# Designing a minibinder for ribosomal silencing factor RsfS

How can a small helical protein cover a patch of aromatic and aliphatic side chains while also satisfying the charges and backbone groups among them? That is the problem posed by this site on ribosomal silencing factor RsfS from Verrucomicrobiota. Burying nonpolar surface is generally favorable, but polar groups that lose their water need new partners.

Target sequence: MEPEELAKSCAQFASDKKAEGIVVLDMREISTFTDFFVICSGTSEPHLKAIAGEIESRLRVDHGVRPAAVDGFPASQWIVLDYMQVIVHVFHQERRDFYSLEDLWSDAPRLPLAL

Starting 72-residue binder: MSAREELRALIRRTEGEIERHRGDERARKRLEKVLEVAKELLAIIEENPGVDEDAVAEAGVSYVRVMLRALQ

This is the structural model for those sequences.
């Protein structure tokens, strides 16, 4: 699965579970480690789990794609799905500014999304 | 090595990376924010005995690893 297609699928699956503030950062000219960050937020710990679970399940079922790692916990209000070329960050809305990924990478272009 | 000990080790590594990037303002600002987040997570563990220490420490480890790799 091509990295851009993977990132857009993650964004769509997050949207299907009502994730808010969905952004895809194009990291290709900034980092050699990954191609895209997908960043979104949810409103509660069960909502974070639902978003991450939908992404993980849909990629596995629809495309046979599995994450290299799944990190973070609802207690820390941040979940990471590491698909290597795409890293998905699901934040609780109250913690999104604390982790500041968008500010850290403010020079990364944003992919346009049709959600 | 425990997740807390690993988080402390990654904090030290981040401090070293800040020093190595003194001449690179963008990298330094990014590393300083990474350090701030990591230290805050460690402080949460140390100041709140009822918190799930392993969960918070593991999140901190993952955060620092992802961010340090992204800066390469």
């Amino acid at each position: 699965m091509e990295p851009e297609e993977l990132a857009k699928s993650c964004a769509q699956f997050a949207s299907d579970k009502k994730a808010e503030g969905i952004v895809v950062l194009d990291m290709r000219e900034i980092s050699t480690f990954t191609d895209f960050f997908v960043i979104c937020s949810g409103t509660s710990e069960p909502h974070l789990k639902a978003i991450a679970g939908e992404i993980e399940s849909r990629l596995r079922v629809d495309h046979g794609v599995r994450p290299a790692a799944v990190d973070g916990f609802p207690a820390s209000q941040w979940i990471v799905l590491d698909y290597m070329q795409v890293i998905v960050h699901v934040f609780h809305q109250e913690r999104r500014d604390f982790y500041s990924l968008e500010d850290l990478w403010s020079d990364a272009p944003r992919l346009p999304l049709a959600l | 090595m425990s997740a807390r000990e690993e988080l402390r080790a990654l904090i030290r590594r981040t401090e070293g990376e800040i020093e190595r990037h003194r001449g690179d303002e963008r990298a330094r600002k990014r590393l300083e924010k990474v350090l701030e987040v990591a230290k805050e997570l460690l402080a949460i563990i140390e100041e709140n005995p009822g918190v799930d220490e392993d969960a918070v420490a593991e999140a901190g480890v993952s955060y620092v690893r992802v961010m340090l790799r992204a800066l390469q």

All structures and binding effects described here are predicted by computation, not measured in a laboratory. Mutations are always in the binder, and RsfS residues are marked as the target's. Each mutant is made from, and compared with, the best design so far.

1. The starting binder has no reliable pose from which to read contacts. What does A55E+M67N, in its third helix, do? Prediction: The pair is expected to enhance affinity and is carried forward. E55 lies against target F73, P74 and A75 and hydrogen-bonds to the A75 backbone, while N67 touches target L104 and hydrogen-bonds to target W105. These bonds may fix the helix in place, though neither mutation can be credited alone.

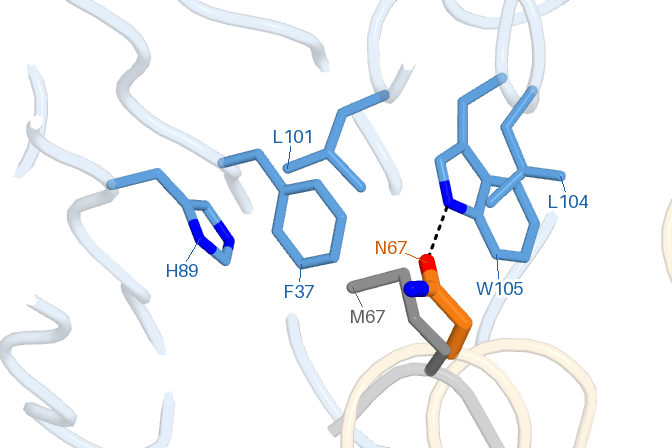
M67N near target L104 and W105, with the old side chain gray, the new one orange and target residues blue. Dashes in these pictures mark polar contacts in a single prediction; the description keeps to bonds found in a majority of the models.

2. K33, in the binder's second helix, rests against target L104. How does K33H fare? Prediction: This mutant is predicted to bind more weakly, so K33 stays. Histidine still touches target L104, and the contacts do not explain the loss.

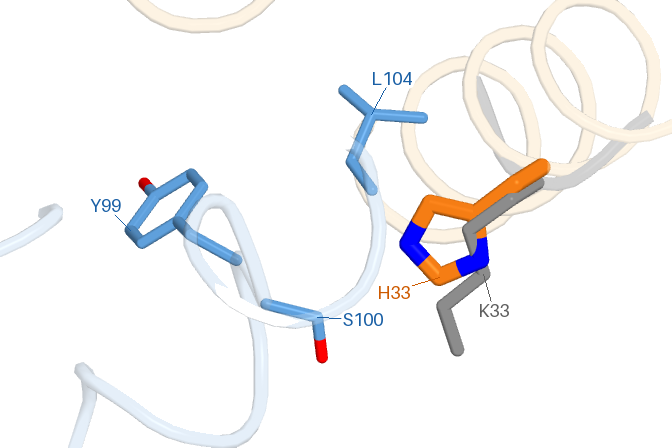
K33H with target Y99, S100 and L104.

3. Binder E55 contacts target F73, P74 and A75, hydrogen-bonding to the A75 backbone. What follows from reversing its charge with E55K? Prediction: Lysine is predicted to destabilize the complex and is not kept. No reliable pose emerges, perhaps because lysine cannot accept a hydrogen bond from a backbone NH as glutamate can.

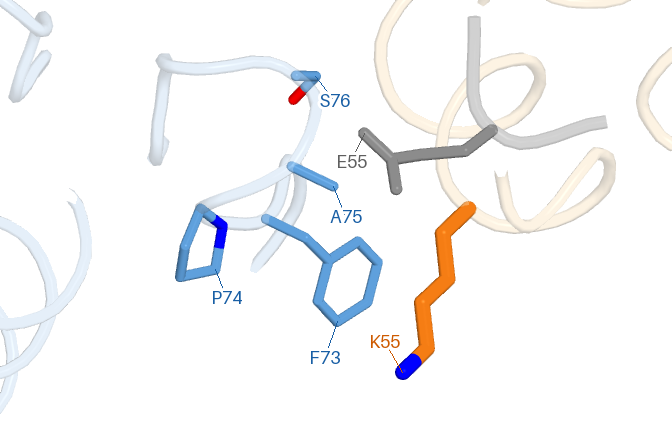
E55K with target F73, P74, A75 and S76.

4. In the binder, second-helix E40 touches target F98, while N67 meets target L104 and hydrogen-bonds to target W105. What is the effect of E40D+N67T? Prediction: Together they are expected to reduce affinity, and both are dropped. The binder's placement becomes uncertain. The shorter side chains may fail to reach their partners, but either mutation could be responsible.

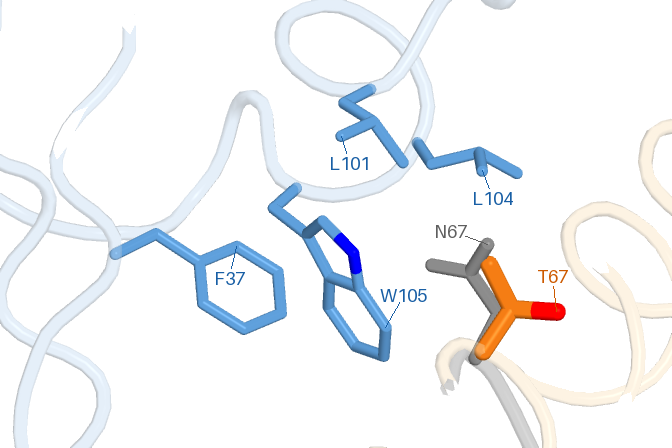
N67T with target F37, L101, L104 and W105.

5. On the binder's third helix, Y63 lies against target W78 and Y99 and hydrogen-bonds to the Y99 backbone, while V66 touches target F37. What happens with Y63L+V66M? Prediction: Weaker binding is predicted, and the pair is set aside. There is no dependable pose. Leucine lacks tyrosine's ring and hydroxyl, a plausible cost that cannot be separated from the effect of methionine.

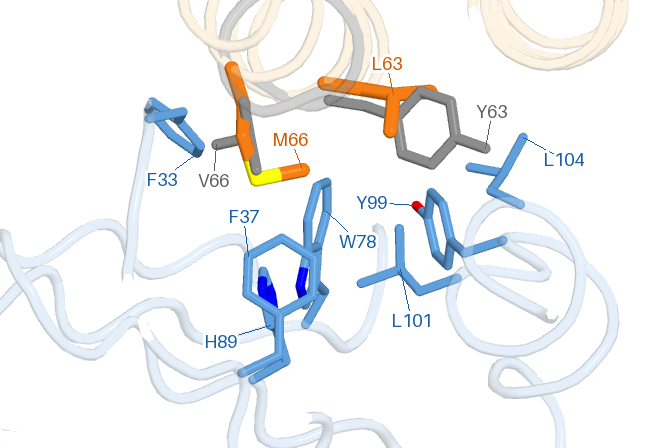
Y63L+V66M with target F37, W78, Y99 and their neighbors.

6. Binder S62 faces target F73 and W78 from the third helix. What does removing its hydroxyl with S62A do? Prediction: Affinity is expected to stay about the same, and serine is retained. Alanine touches the same rings, suggesting that the hydroxyl contributes little.

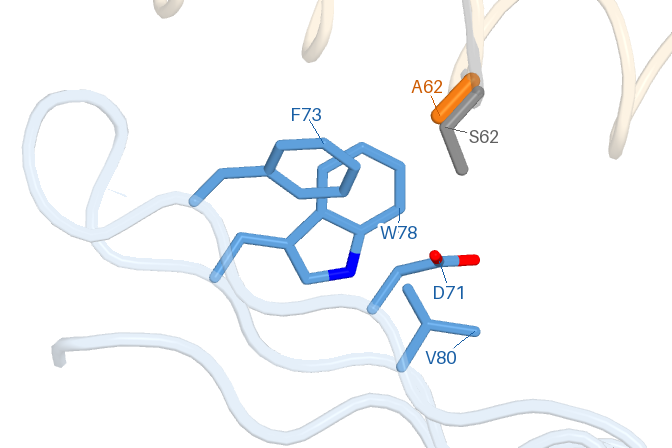
S62A with target D71, F73, W78 and V80.

7. Binder R30, in the second helix, contacts target L104 and W105, hydrogen-bonds to the L104 backbone and forms a salt bridge with target D107. Binder L71, ending the third helix, also touches target W105. How does R30E+L71I compare? Prediction: The combination is predicted to destabilize the complex and is discarded. Its pose is unresolved. Glutamate may be repelled by target D107, although isoleucine's different branching could also matter.

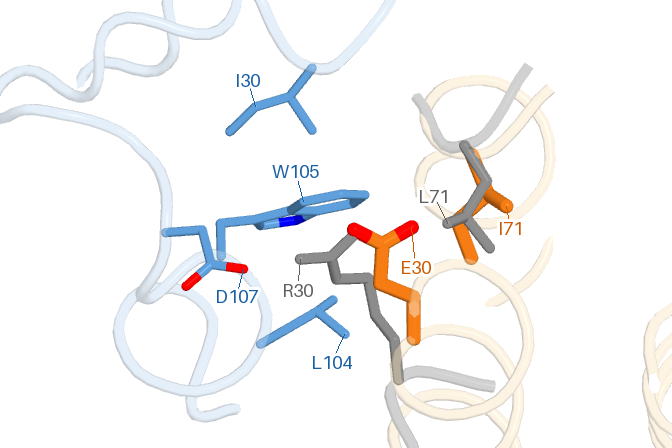
R30E+L71I with target I30, L104, W105 and D107.

8. Binder E55 sits against target F73, P74 and A75 and bonds to the A75 backbone. What if E55Q turns its carboxylate into an amide? Prediction: The mutation is expected to reduce affinity, so glutamate stays. Glutamine keeps the contact and hydrogen bond with target A75 but loses target F73 and P74. Binder A59 also parts from target F73, and binder V66 from target F37. Negative charge may help seat the binder, since these target residues around A75 begin a short helix, where backbone NH groups favor anions.

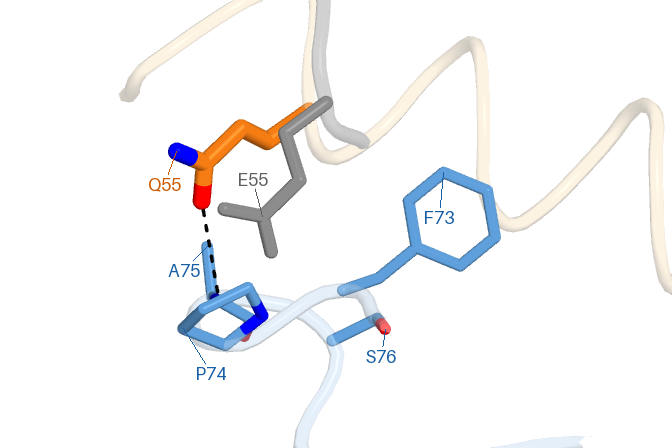
E55Q with target F73, P74, A75 and S76.

9. Binder A59, in the third helix, touches target F73. What comes of introducing an aromatic ring with A59F? Prediction: The mutant is predicted to bind more weakly and is not carried forward. It cannot be placed reliably, possibly because the space beside target F73 fits a methyl group but not a ring.

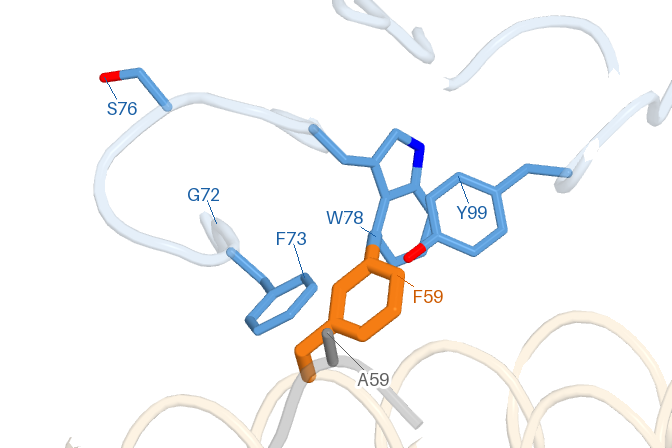
A59F with target F73, S76, W78 and Y99.

10. Arginine offers a long side chain rich in hydrogen-bond donors. How does E55R perform where binder E55 meets target F73, P74 and the A75 backbone? Prediction: Reduced affinity is expected, and E55 remains. No clear binding arrangement is found. Taken with lysine and glutamine, this suggests a preference for a negatively charged acceptor.

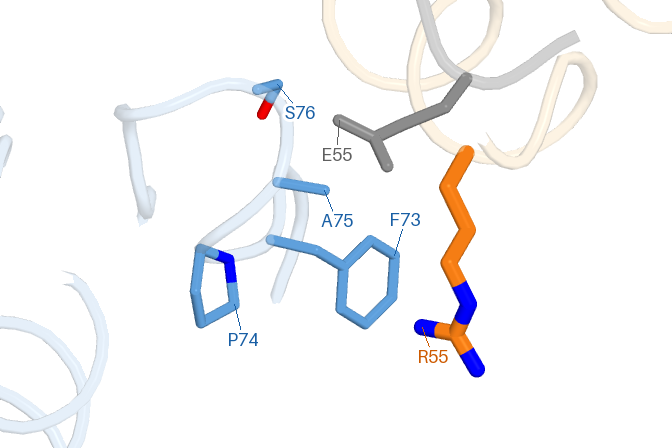
E55R with target F73, P74, A75 and S76.

11. Binder S62 contacts the rings of target F73 and W78. What does S62V change? Prediction: Valine is predicted to stabilize the complex and joins the best design so far. It touches the same rings, while binder E58 loses its steady contact with target F73. Because alanine made little difference, the gain probably comes from added nonpolar bulk rather than removal of the hydroxyl.

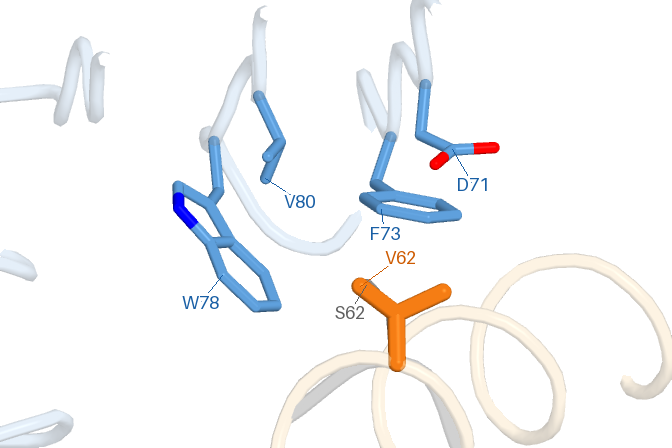
S62V with target D71, F73, W78 and V80.

12. Binder E58, in the third helix, now only grazes target F73. What is the result of E58R? Prediction: Predicted affinity is essentially unchanged, and the mutation is not adopted. Arginine does settle against target F73, but neither this contact nor the reversed charge seems to matter much.

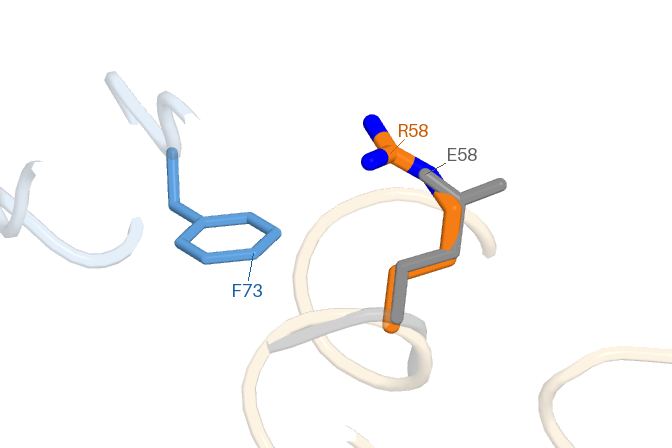
E58R with target F73.

13. Binder N67 touches target L104 and hydrogen-bonds to target W105. How does the complex respond to N67K? Prediction: Lysine is predicted to destabilize it severely, so asparagine stays. The mutant has no trustworthy pose. A long, charged side chain probably fits poorly where a compact, neutral amide can hydrogen-bond amid nonpolar neighbors.

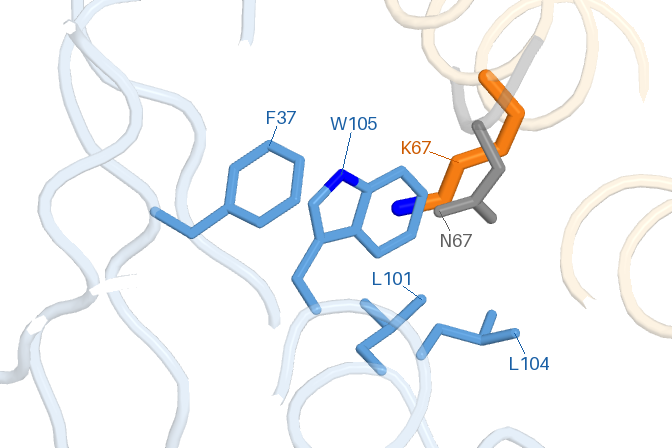
N67K with target F37, L101, L104 and W105.

14. Binder R30 lies against target L104 and W105, bonds to the L104 backbone and pairs with target D107. What does R30H do? Prediction: The mutant is expected to bind about as tightly, and R30 is retained. Histidine still touches target L104 and W105, but the hydrogen bond and salt bridge disappear, as does binder L71's contact with target W105. Those interactions therefore seem dispensable here.

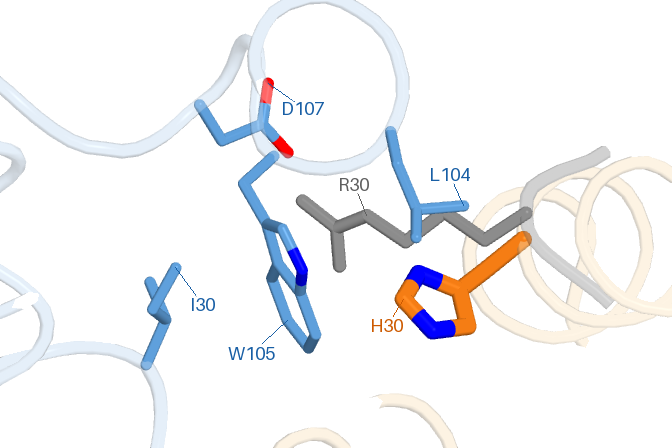
R30H with target I30, L104, W105 and D107.

15. Binder E58 makes only glancing contact with target F73. What about a nonpolar replacement, E58M? Prediction: No appreciable change in affinity is expected, so E58 stays. Methionine rests on target F73 as arginine did, which suggests a tolerant position at the edge of the interface.

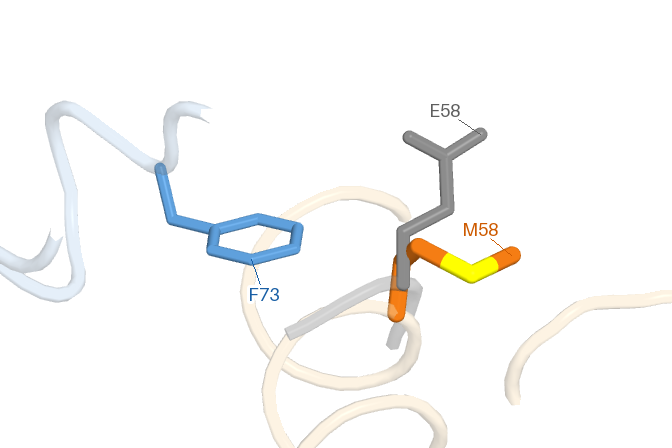
E58M with target F73.

16. Binder I44, in the second helix, has no persistent contact with the target. What follows from I44E? Prediction: This mutant is predicted to bind much more tightly and becomes the best design so far. E44 forms a salt bridge with target R95. Elsewhere, binder Y63 gains contact with target L101, and binder R69 forms a salt bridge with target D82. The new charge pair may anchor the second helix and help the whole binder settle.

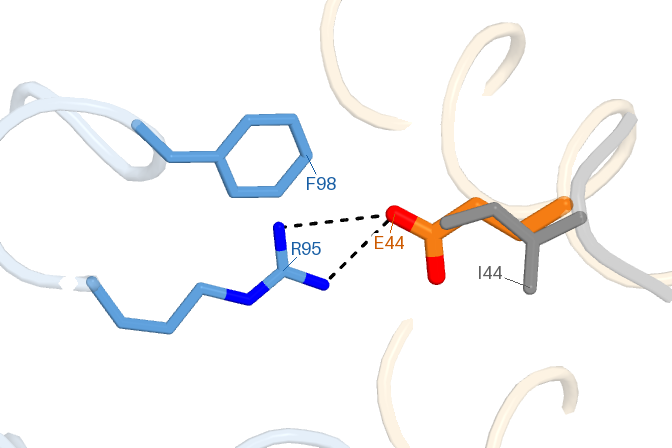
I44E with target R95 and F98.

17. Binder A70, late in the third helix, touches target W105 and hydrogen-bonds through its backbone to target S31. How does A70G fare? Prediction: Glycine is expected to reduce affinity sharply and is rejected. It only brushes target I30, S31, F33 and W105, and the backbone of binder Q72 loses a hydrogen bond to target T32. Removing the methyl group probably both sacrifices packing and loosens the helix end.

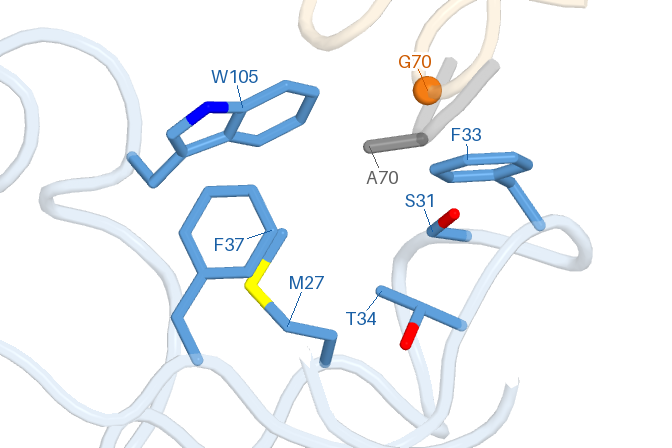
A70G with target S31, F33, W105 and their neighbors.

18. Binder Y63 now contacts target W78, Y99 and L101 and hydrogen-bonds to the Y99 backbone. What is the effect of Y63I? Prediction: Far weaker binding is predicted, and tyrosine stays. No dependable pose remains. Like leucine, isoleucine is nonpolar but lacks the ring and hydroxyl, so hydrophobicity alone appears insufficient here.

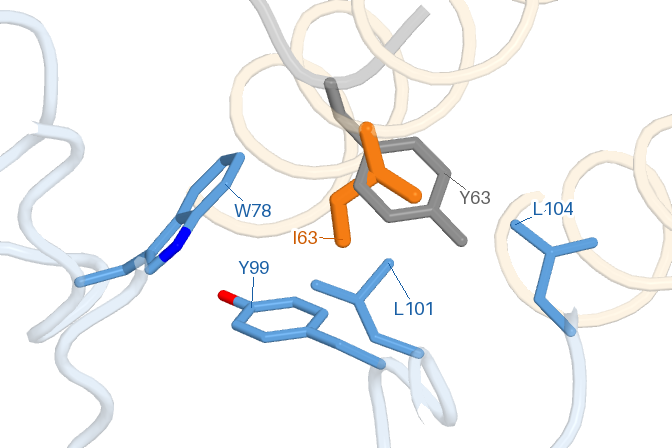
Y63I with target W78, Y99, L101 and L104.

The best design overall is mutant 16, which carries I44E+A55E+S62V+M67N. It has a confidently modelled interface and is predicted to bind far more tightly than the starting binder.

Final sequence: MSAREELRALIRRTEGEIERHRGDERARKRLEKVLEVAKELLAEIEENPGVDEDEVAEAGVVYVRVNLRALQ

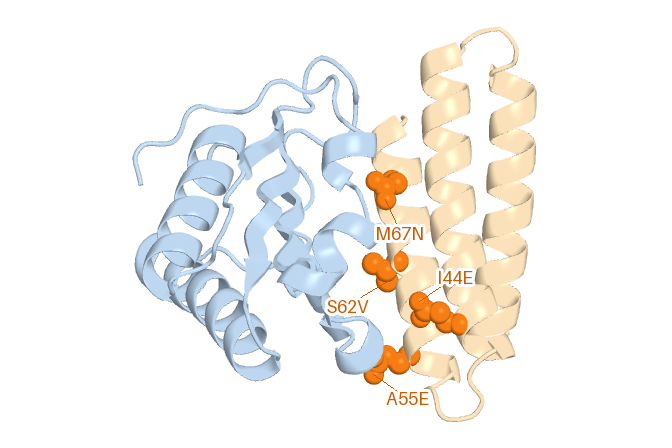
The whole final complex, with the target pale blue, the binder pale orange and side chains that differ from the start as orange spheres.

What does this target want from a binder? The predictions favor a closely fitted nonpolar center on the binder's third helix. Against target F73 and W78, they prefer a small residue at 59 and valine at 62. Tyrosine suits 63, where it both packs and bonds to the target Y99 backbone, and alanine suits 70, beside target W105. Binder V34, V37 and L41 extend the modelled interface over target L104 and F98, although they were never varied.

Around that center, the predictions favor matched polar groups: glutamate at binder position 44 for target R95, glutamate at 55 for the target A75 backbone, and asparagine at 67 for target W105. Lysine is preferred to histidine at binder position 33, whereas 30 accepts arginine or histidine and 58 tolerates varied chemistry. In the binder, the predictions argue against glutamine or a positive charge at 55, a bulky ring at 59, an aliphatic replacement at 63, lysine at 67 and glycine at 70.